The starting design is a nanobody that sits against a largely helical surface of Protein S100, engaging it with all three CDRs and part of the framework. The structures and binding effects described here are all computed, and none has been measured.

Target sequence: MVRVGQGSWYQLKHASAQTVMEAAICTIVTQFKTHAGKDGSSSTLSKDEFQNLVTAQLPNYVKNASDPGAIEQLMGSLDENNDGELNFSEFWQLMGKLASKQGGFGQ

Starting nanobody: QVQLVESGGGLVQAGASLRLSCAASGSIDDDDIEGMGWYRQAPGKQRELVAAIRNADGKPNYADSVKGRFTISRDRAKNMVYLQMNSLKPEDTAVYYCNFLEFLPHGIEFSWGQGTQVTVSS

Numbering runs sequentially along each chain and follows no antibody scheme. The binder's acidic CDR1 faces target Lys97 and Lys101, while its basic CDR2 reaches toward target Asp79 and Glu80. CDR3 covers a hydrophobic patch around target Leu74, Leu94 and Leu98, and binder Tyr39 and Asn99 hydrogen-bond to target Gln73. Each round makes substitutions in the reference, the best nanobody so far, and is judged against it.

Round 1 tries p.Phe103Val + p.Ile108Lys in CDR3. Phe103 lies against target Leu74, Leu94, Lys97 and Lys101, while Ile108 touches target Val62, Leu74 and Leu98 and pairs its backbone with Tyr61. The predicted loss is large. The variant cannot be placed reliably, so its contacts are unknown. Shrinking one hydrophobic side chain and charging another probably suits this patch poorly, though their effects cannot be separated.

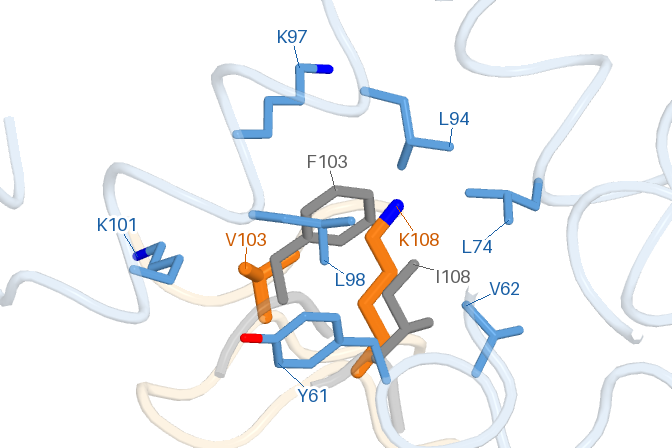
Substitutions p.Phe103Val + p.Ile108Lys, laid onto the earlier pose near target Tyr61, Leu74 and Leu98, with old side chains gray, new ones orange and target residues blue. Only one of the repeated predictions is pictured each time, with dashes for its possible hydrogen bonds; some don't hold up in repeat predictions, and the text doesn't count them.

Round 2 makes p.Asp31Thr in CDR1, where the aspartate touches target Gln107 and hydrogen-bonds through its backbone to Lys101. Predicted binding is essentially unchanged, and the reference stays. Threonine keeps both contacts, which suggests that neither needs the carboxylate.

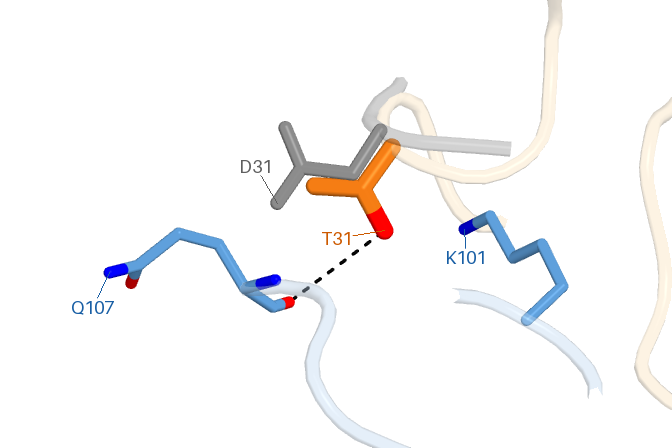
Substitution p.Asp31Thr beside target Lys101 and Gln107.

In round 3, p.Ala52His replaces a CDR2 alanine that only grazes target Gln73. This is predicted to impair binding and is dropped. Histidine rests against Gln73, but binder Glu34 loses its hydrogen bond to target Ser77, so the ring may disturb the neighboring fit.

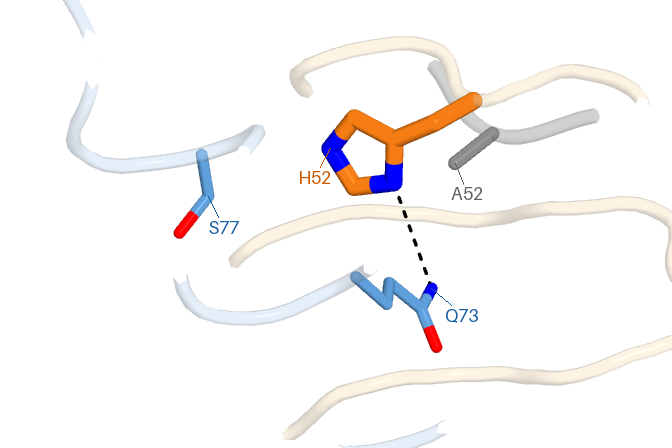
Substitution p.Ala52His with target Gln73 and Ser77.

Round 4, p.Glu34Asp, shortens a CDR1 side chain that lies along target Ser77 and Lys97, hydrogen-bonding to the first and forming a salt bridge with the second. Predicted binding is improved, and Asp34 enters the reference. Both polar interactions survive without the packing, and binder Phe103 now reaches target Leu98. The shorter acid may let the surfaces settle together better.

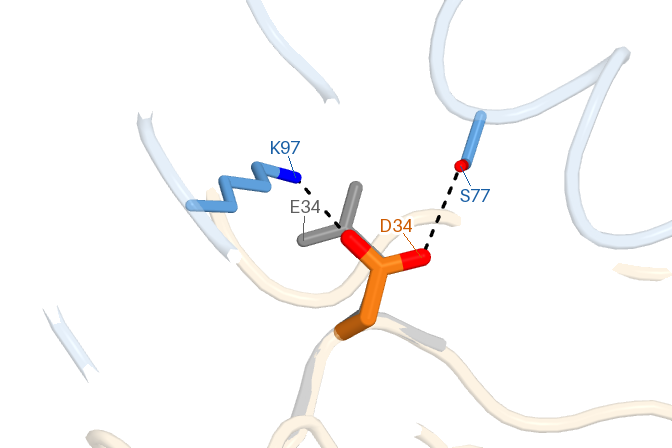
Substitution p.Glu34Asp with target Ser77 and Lys97.

Round 5 brings p.Phe110Trp to CDR3, where the phenyl ring rests on target Asn64 and Ala70. The result is a predicted gain, and it is carried forward. Tryptophan also reaches target Val62 and Leu74 and hydrogen-bonds to Gln73, while binder Tyr39 gains a bond to the backbone of target Ala70. An indole offers both a broad face and an NH donor, which probably suits this partly polar spot.

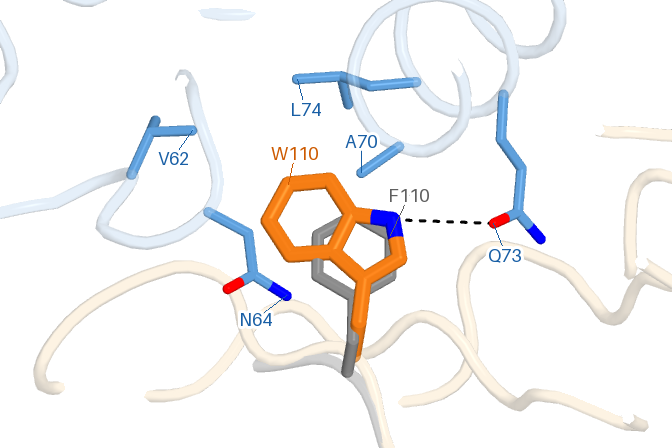
Substitution p.Phe110Trp among target Val62, Asn64, Ala70, Gln73 and Leu74.

Round 6 tests p.Leu101Ile at a CDR3 residue in contact with target Gln73 and Leu74. Predicted binding is reduced, so leucine stays. Isoleucine keeps only Gln73, and hydrogen bonds disappear between binder Trp110 and target Gln73 and between binder Lys59 and target Asp79. Its different shape may shift the surrounding interface.

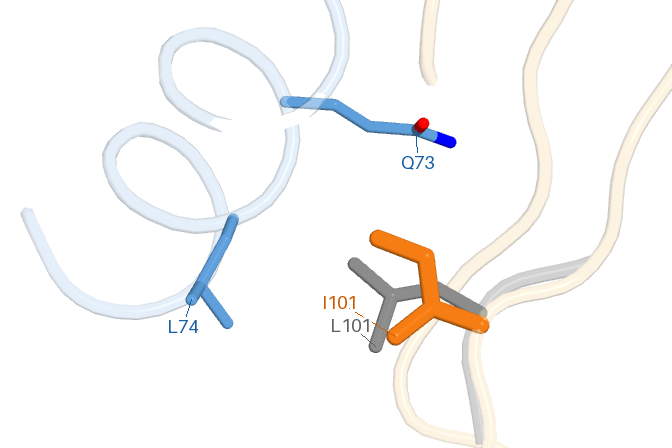
Substitution p.Leu101Ile next to target Gln73 and Leu74.

Round 7, p.Gly37Ile, adds a side chain where the binder just brushes target Gln73. It is predicted to impair binding severely and is discarded. Isoleucine meets Gln73, but binder Tyr39 and Leu49 lose their interactions with that residue, and binder Arg54 loses its hydrogen bond to target Ser77. There seems to be too little room for the added bulk.

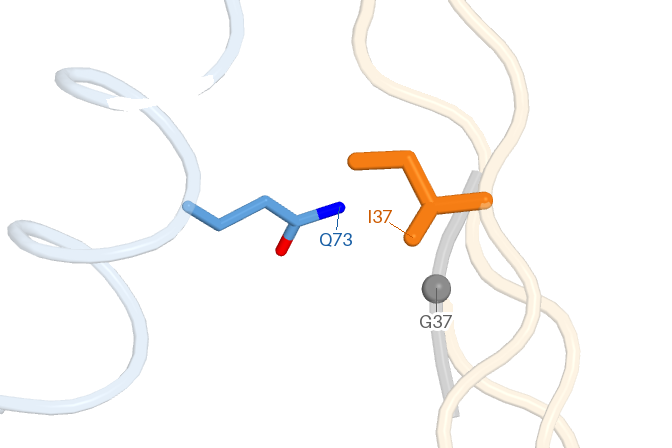
Substitution p.Gly37Ile beside target Gln73.

Round 8 combines p.Arg54Asn + p.Lys59Tyr in CDR2. Arg54 forms a salt bridge with target Glu80 and bonds to the Ser77 backbone, while Lys59 bonds to target Asn82 and the Asp79 backbone. The pair gives a predicted loss and is not kept. Asn54 scarcely reaches the target, and Tyr59 simply leans on Asn82. Removing long, positive donors beside an acidic loop is the likely cost, although either substitution could be responsible.

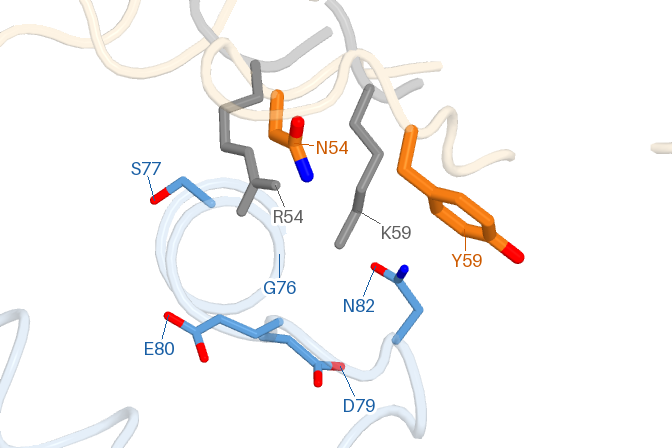
Substitutions p.Arg54Asn + p.Lys59Tyr with target Ser77, Asp79, Glu80 and Asn82.

Round 9 pairs p.Gly35Ser + p.Lys59Arg. Gly35 in CDR1 makes only glancing contact with target Gln73, and Lys59 has its bonds to target Asp79 and Asn82. Together they are predicted to improve binding, and both join the reference. Ser35 hydrogen-bonds to Gln73 and Arg59 to the target backbone at Gly76 and Asp79, though binder Trp110 slips off target Leu74. The gain could come from the small hydroxyl, the guanidinium or both.

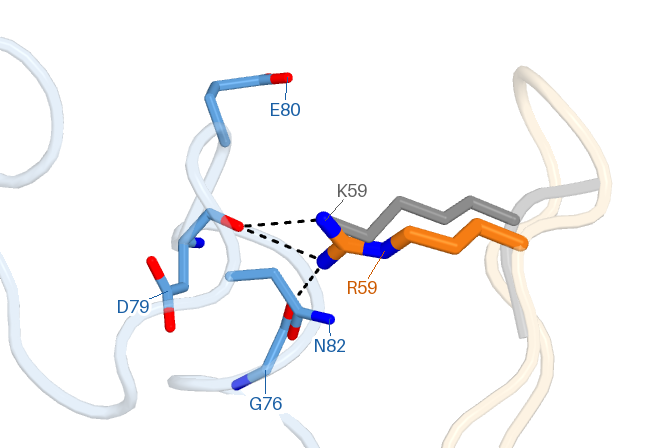
Substitution p.Lys59Arg with target Gly76, Asp79, Glu80 and Asn82.

Round 10 returns, with p.Leu101Val, to the leucine lying on target Gln73 and Leu74. Predicted binding is about the same, and the reference holds. Like isoleucine, valine loses Leu74 and costs binder Trp110 its bond to Gln73, so those losses alone cannot explain round 6. Here Trp110 regains Leu74, which may compensate.

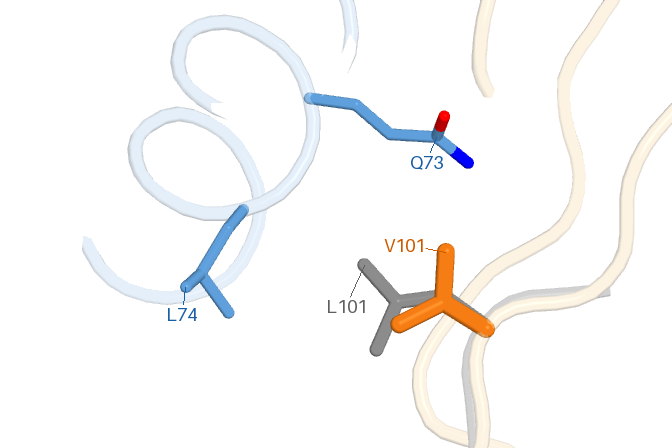
Substitution p.Leu101Val next to target Gln73 and Leu74.

In round 11, p.Phe103Asp replaces the ring that spans target Leu74, Leu94, Lys97, Leu98 and Lys101. Predicted binding is sharply reduced, and Phe103 stays. Aspartate still touches the lysines and forms a salt bridge with Lys97, but it leaves the leucines. An ion pair apparently cannot repay the lost hydrophobic burial.

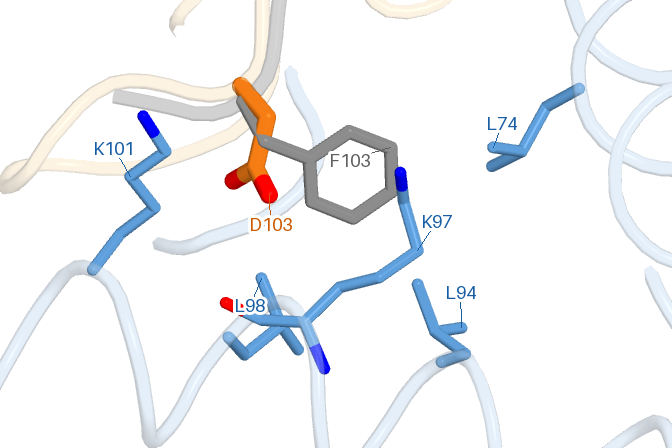
Substitution p.Phe103Asp among target Leu74, Leu94, Lys97, Leu98 and Lys101.

Round 12, p.Ile108Val, trims a residue that now touches target Leu74 and Leu98 and pairs with the Tyr61 backbone. There is no clear predicted change, so isoleucine remains. Valine keeps the backbone bond and trades the leucines for target Val62, while binder Trp110 picks up Leu74. Neighboring hydrophobic residues seem able to share this surface.

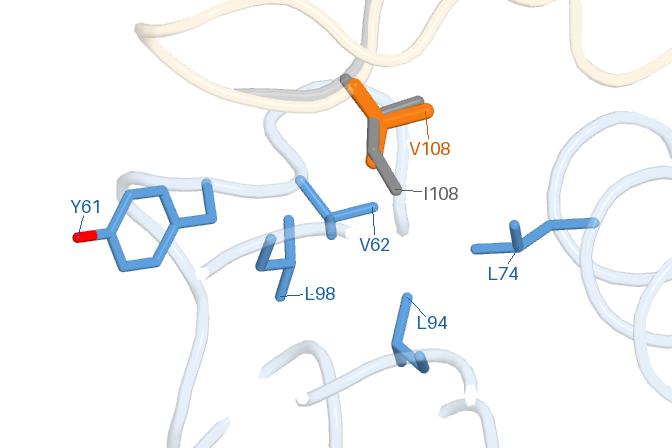
Substitution p.Ile108Val with target Tyr61, Val62, Leu74 and Leu98.

Round 13 puts p.Gly37Glu at the glycine skimming target Gln73. A large predicted loss follows, and glycine is retained. Glutamate hardly engages Gln73, binder Ser35 loses its bond to that residue, and binder Tyr39 comes away from target Gly69. As with isoleucine, a sizable side chain here appears to displace its neighbors.

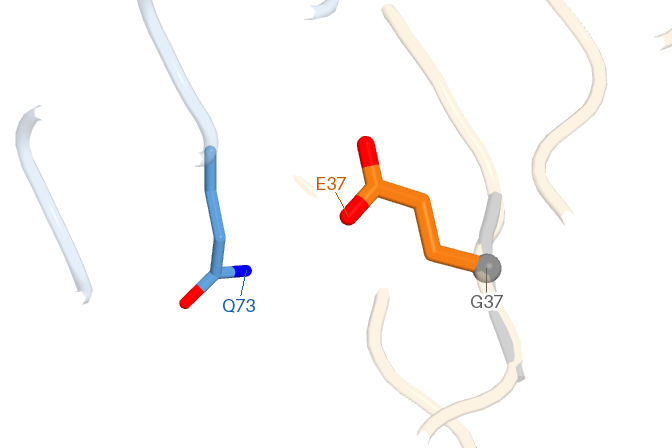
Substitution p.Gly37Glu near target Gln73, with the old binder laid onto the new pose.

Round 14 tries p.His106Tyr at a CDR3 residue in marginal contact with target Asn60 and Tyr61. Predicted binding is effectively unchanged, and the substitution is left out. Tyrosine is just as peripheral, which probably explains the indifference.

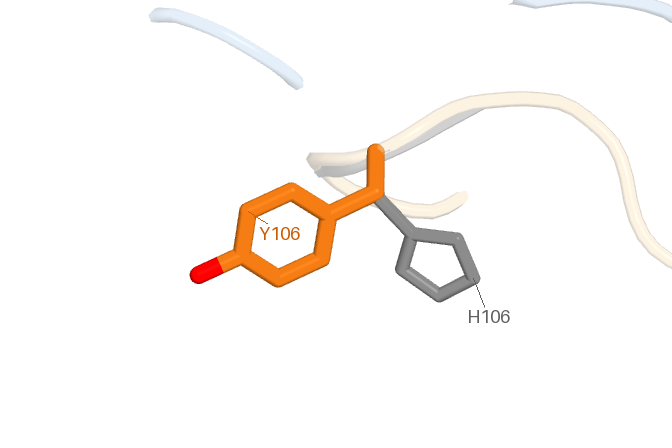
Substitution p.His106Tyr, with no target residue close enough to draw.

Round 15 makes p.Leu104Val, where the CDR3 leucine only brushes target Lys101. The predicted effect is neutral and the reference stands. Valine makes the same faint contact, so this side chain seems to contribute little.

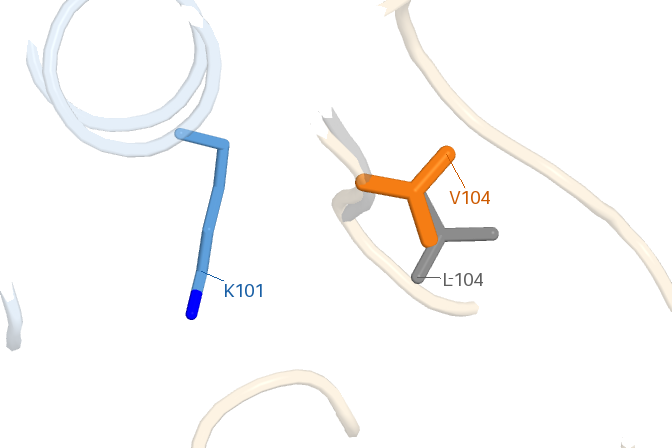
Substitution p.Leu104Val near target Lys101.

Round 16 joins p.Phe103Val + p.Gly107Trp. Phe103 covers the target's leucine patch and adjoining lysines, whereas Gly107 scarcely meets target Tyr61. Predicted binding is reduced, and neither is kept. Trp107 settles against Tyr61, but Val103 holds only target Lys97 and Lys101. Losing the leucines is the likely cause, in line with round 11, although the pair does not isolate it.

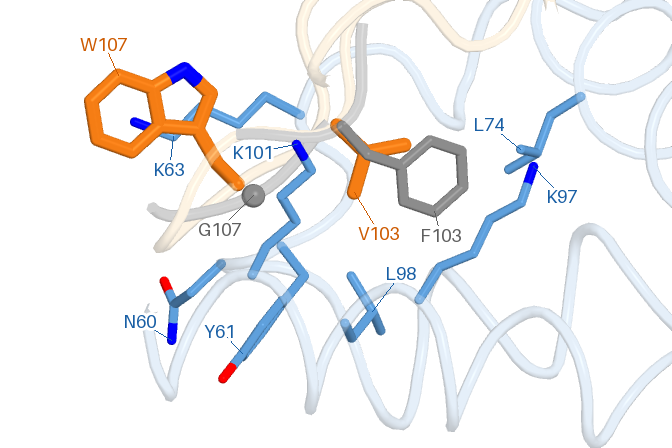
Substitutions p.Phe103Val + p.Gly107Trp with target Tyr61, Leu74, Lys97, Leu98 and Lys101.

Round 17, p.Asn61Gln, lengthens a binder CDR2 residue at the fringe of target Gly76 and Asn82. Predicted binding stays level, so asparagine remains. Glutamine does hydrogen-bond to the backbone of target Glu72, and the contacts do not explain why this brings no benefit.

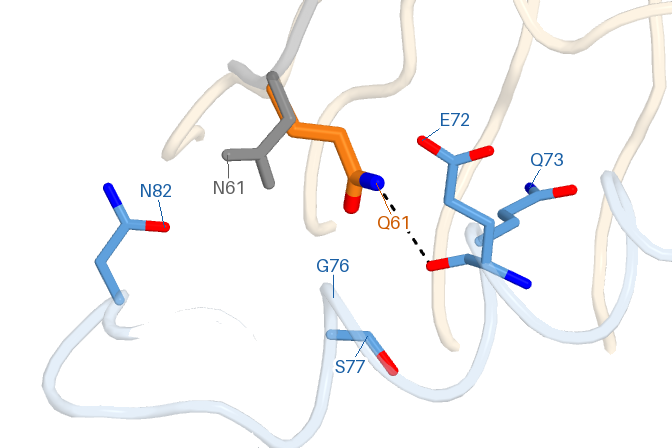
Substitution p.Asn61Gln with target Glu72, Gly76 and Asn82.

The best design overall is the reference from round 9, carrying p.Glu34Asp + p.Gly35Ser + p.Lys59Arg + p.Phe110Trp. It shows a large predicted gain over the start, and its interface is modelled with confidence.

Final nanobody: QVQLVESGGGLVQAGASLRLSCAASGSIDDDDIDSMGWYRQAPGKQRELVAAIRNADGRPNYADSVKGRFTISRDRAKNMVYLQMNSLKPEDTAVYYCNFLEFLPHGIEWSWGQGTQVTVSS

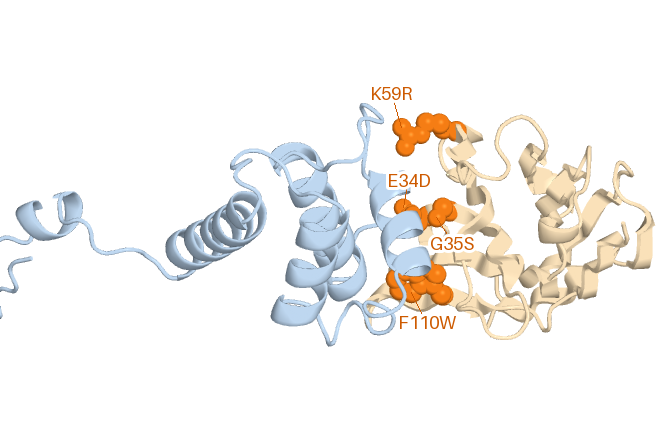
The whole final complex, with the target pale blue, the binder pale orange and the side chains that differ from the start as orange spheres.

For this target, the predictions favor a hydrophobic CDR3 supported by well-placed polar groups. Binder position 103 does best with its aromatic ring on the target's leucines, and position 110 with tryptophan, which both packs and hydrogen-bonds. Positions 101 and 108 suit aliphatic residues, leucine and isoleucine respectively, with valine tolerated at either. Target Gln73 is the polar hub, held by binder Ser35, Tyr39, Asn99 and Trp110. On the flanks, the favored design has acids at 32 and 34 facing the target's lysines, with aspartate preferred at 34, and arginines at 54 and 59 facing its acidic loop, though Arg59 and Ser35 are supported only as a pair.

The predictions argue against bulk at binder Gly37 or Ala52, isoleucine at 101, a small or charged residue at 103, and removing the positive charges at 54 and 59 together. The substitutions tried at 31, 61, 104 and 106 make little predicted difference. A new contact is not enough in itself, so check what it costs the contacts already there.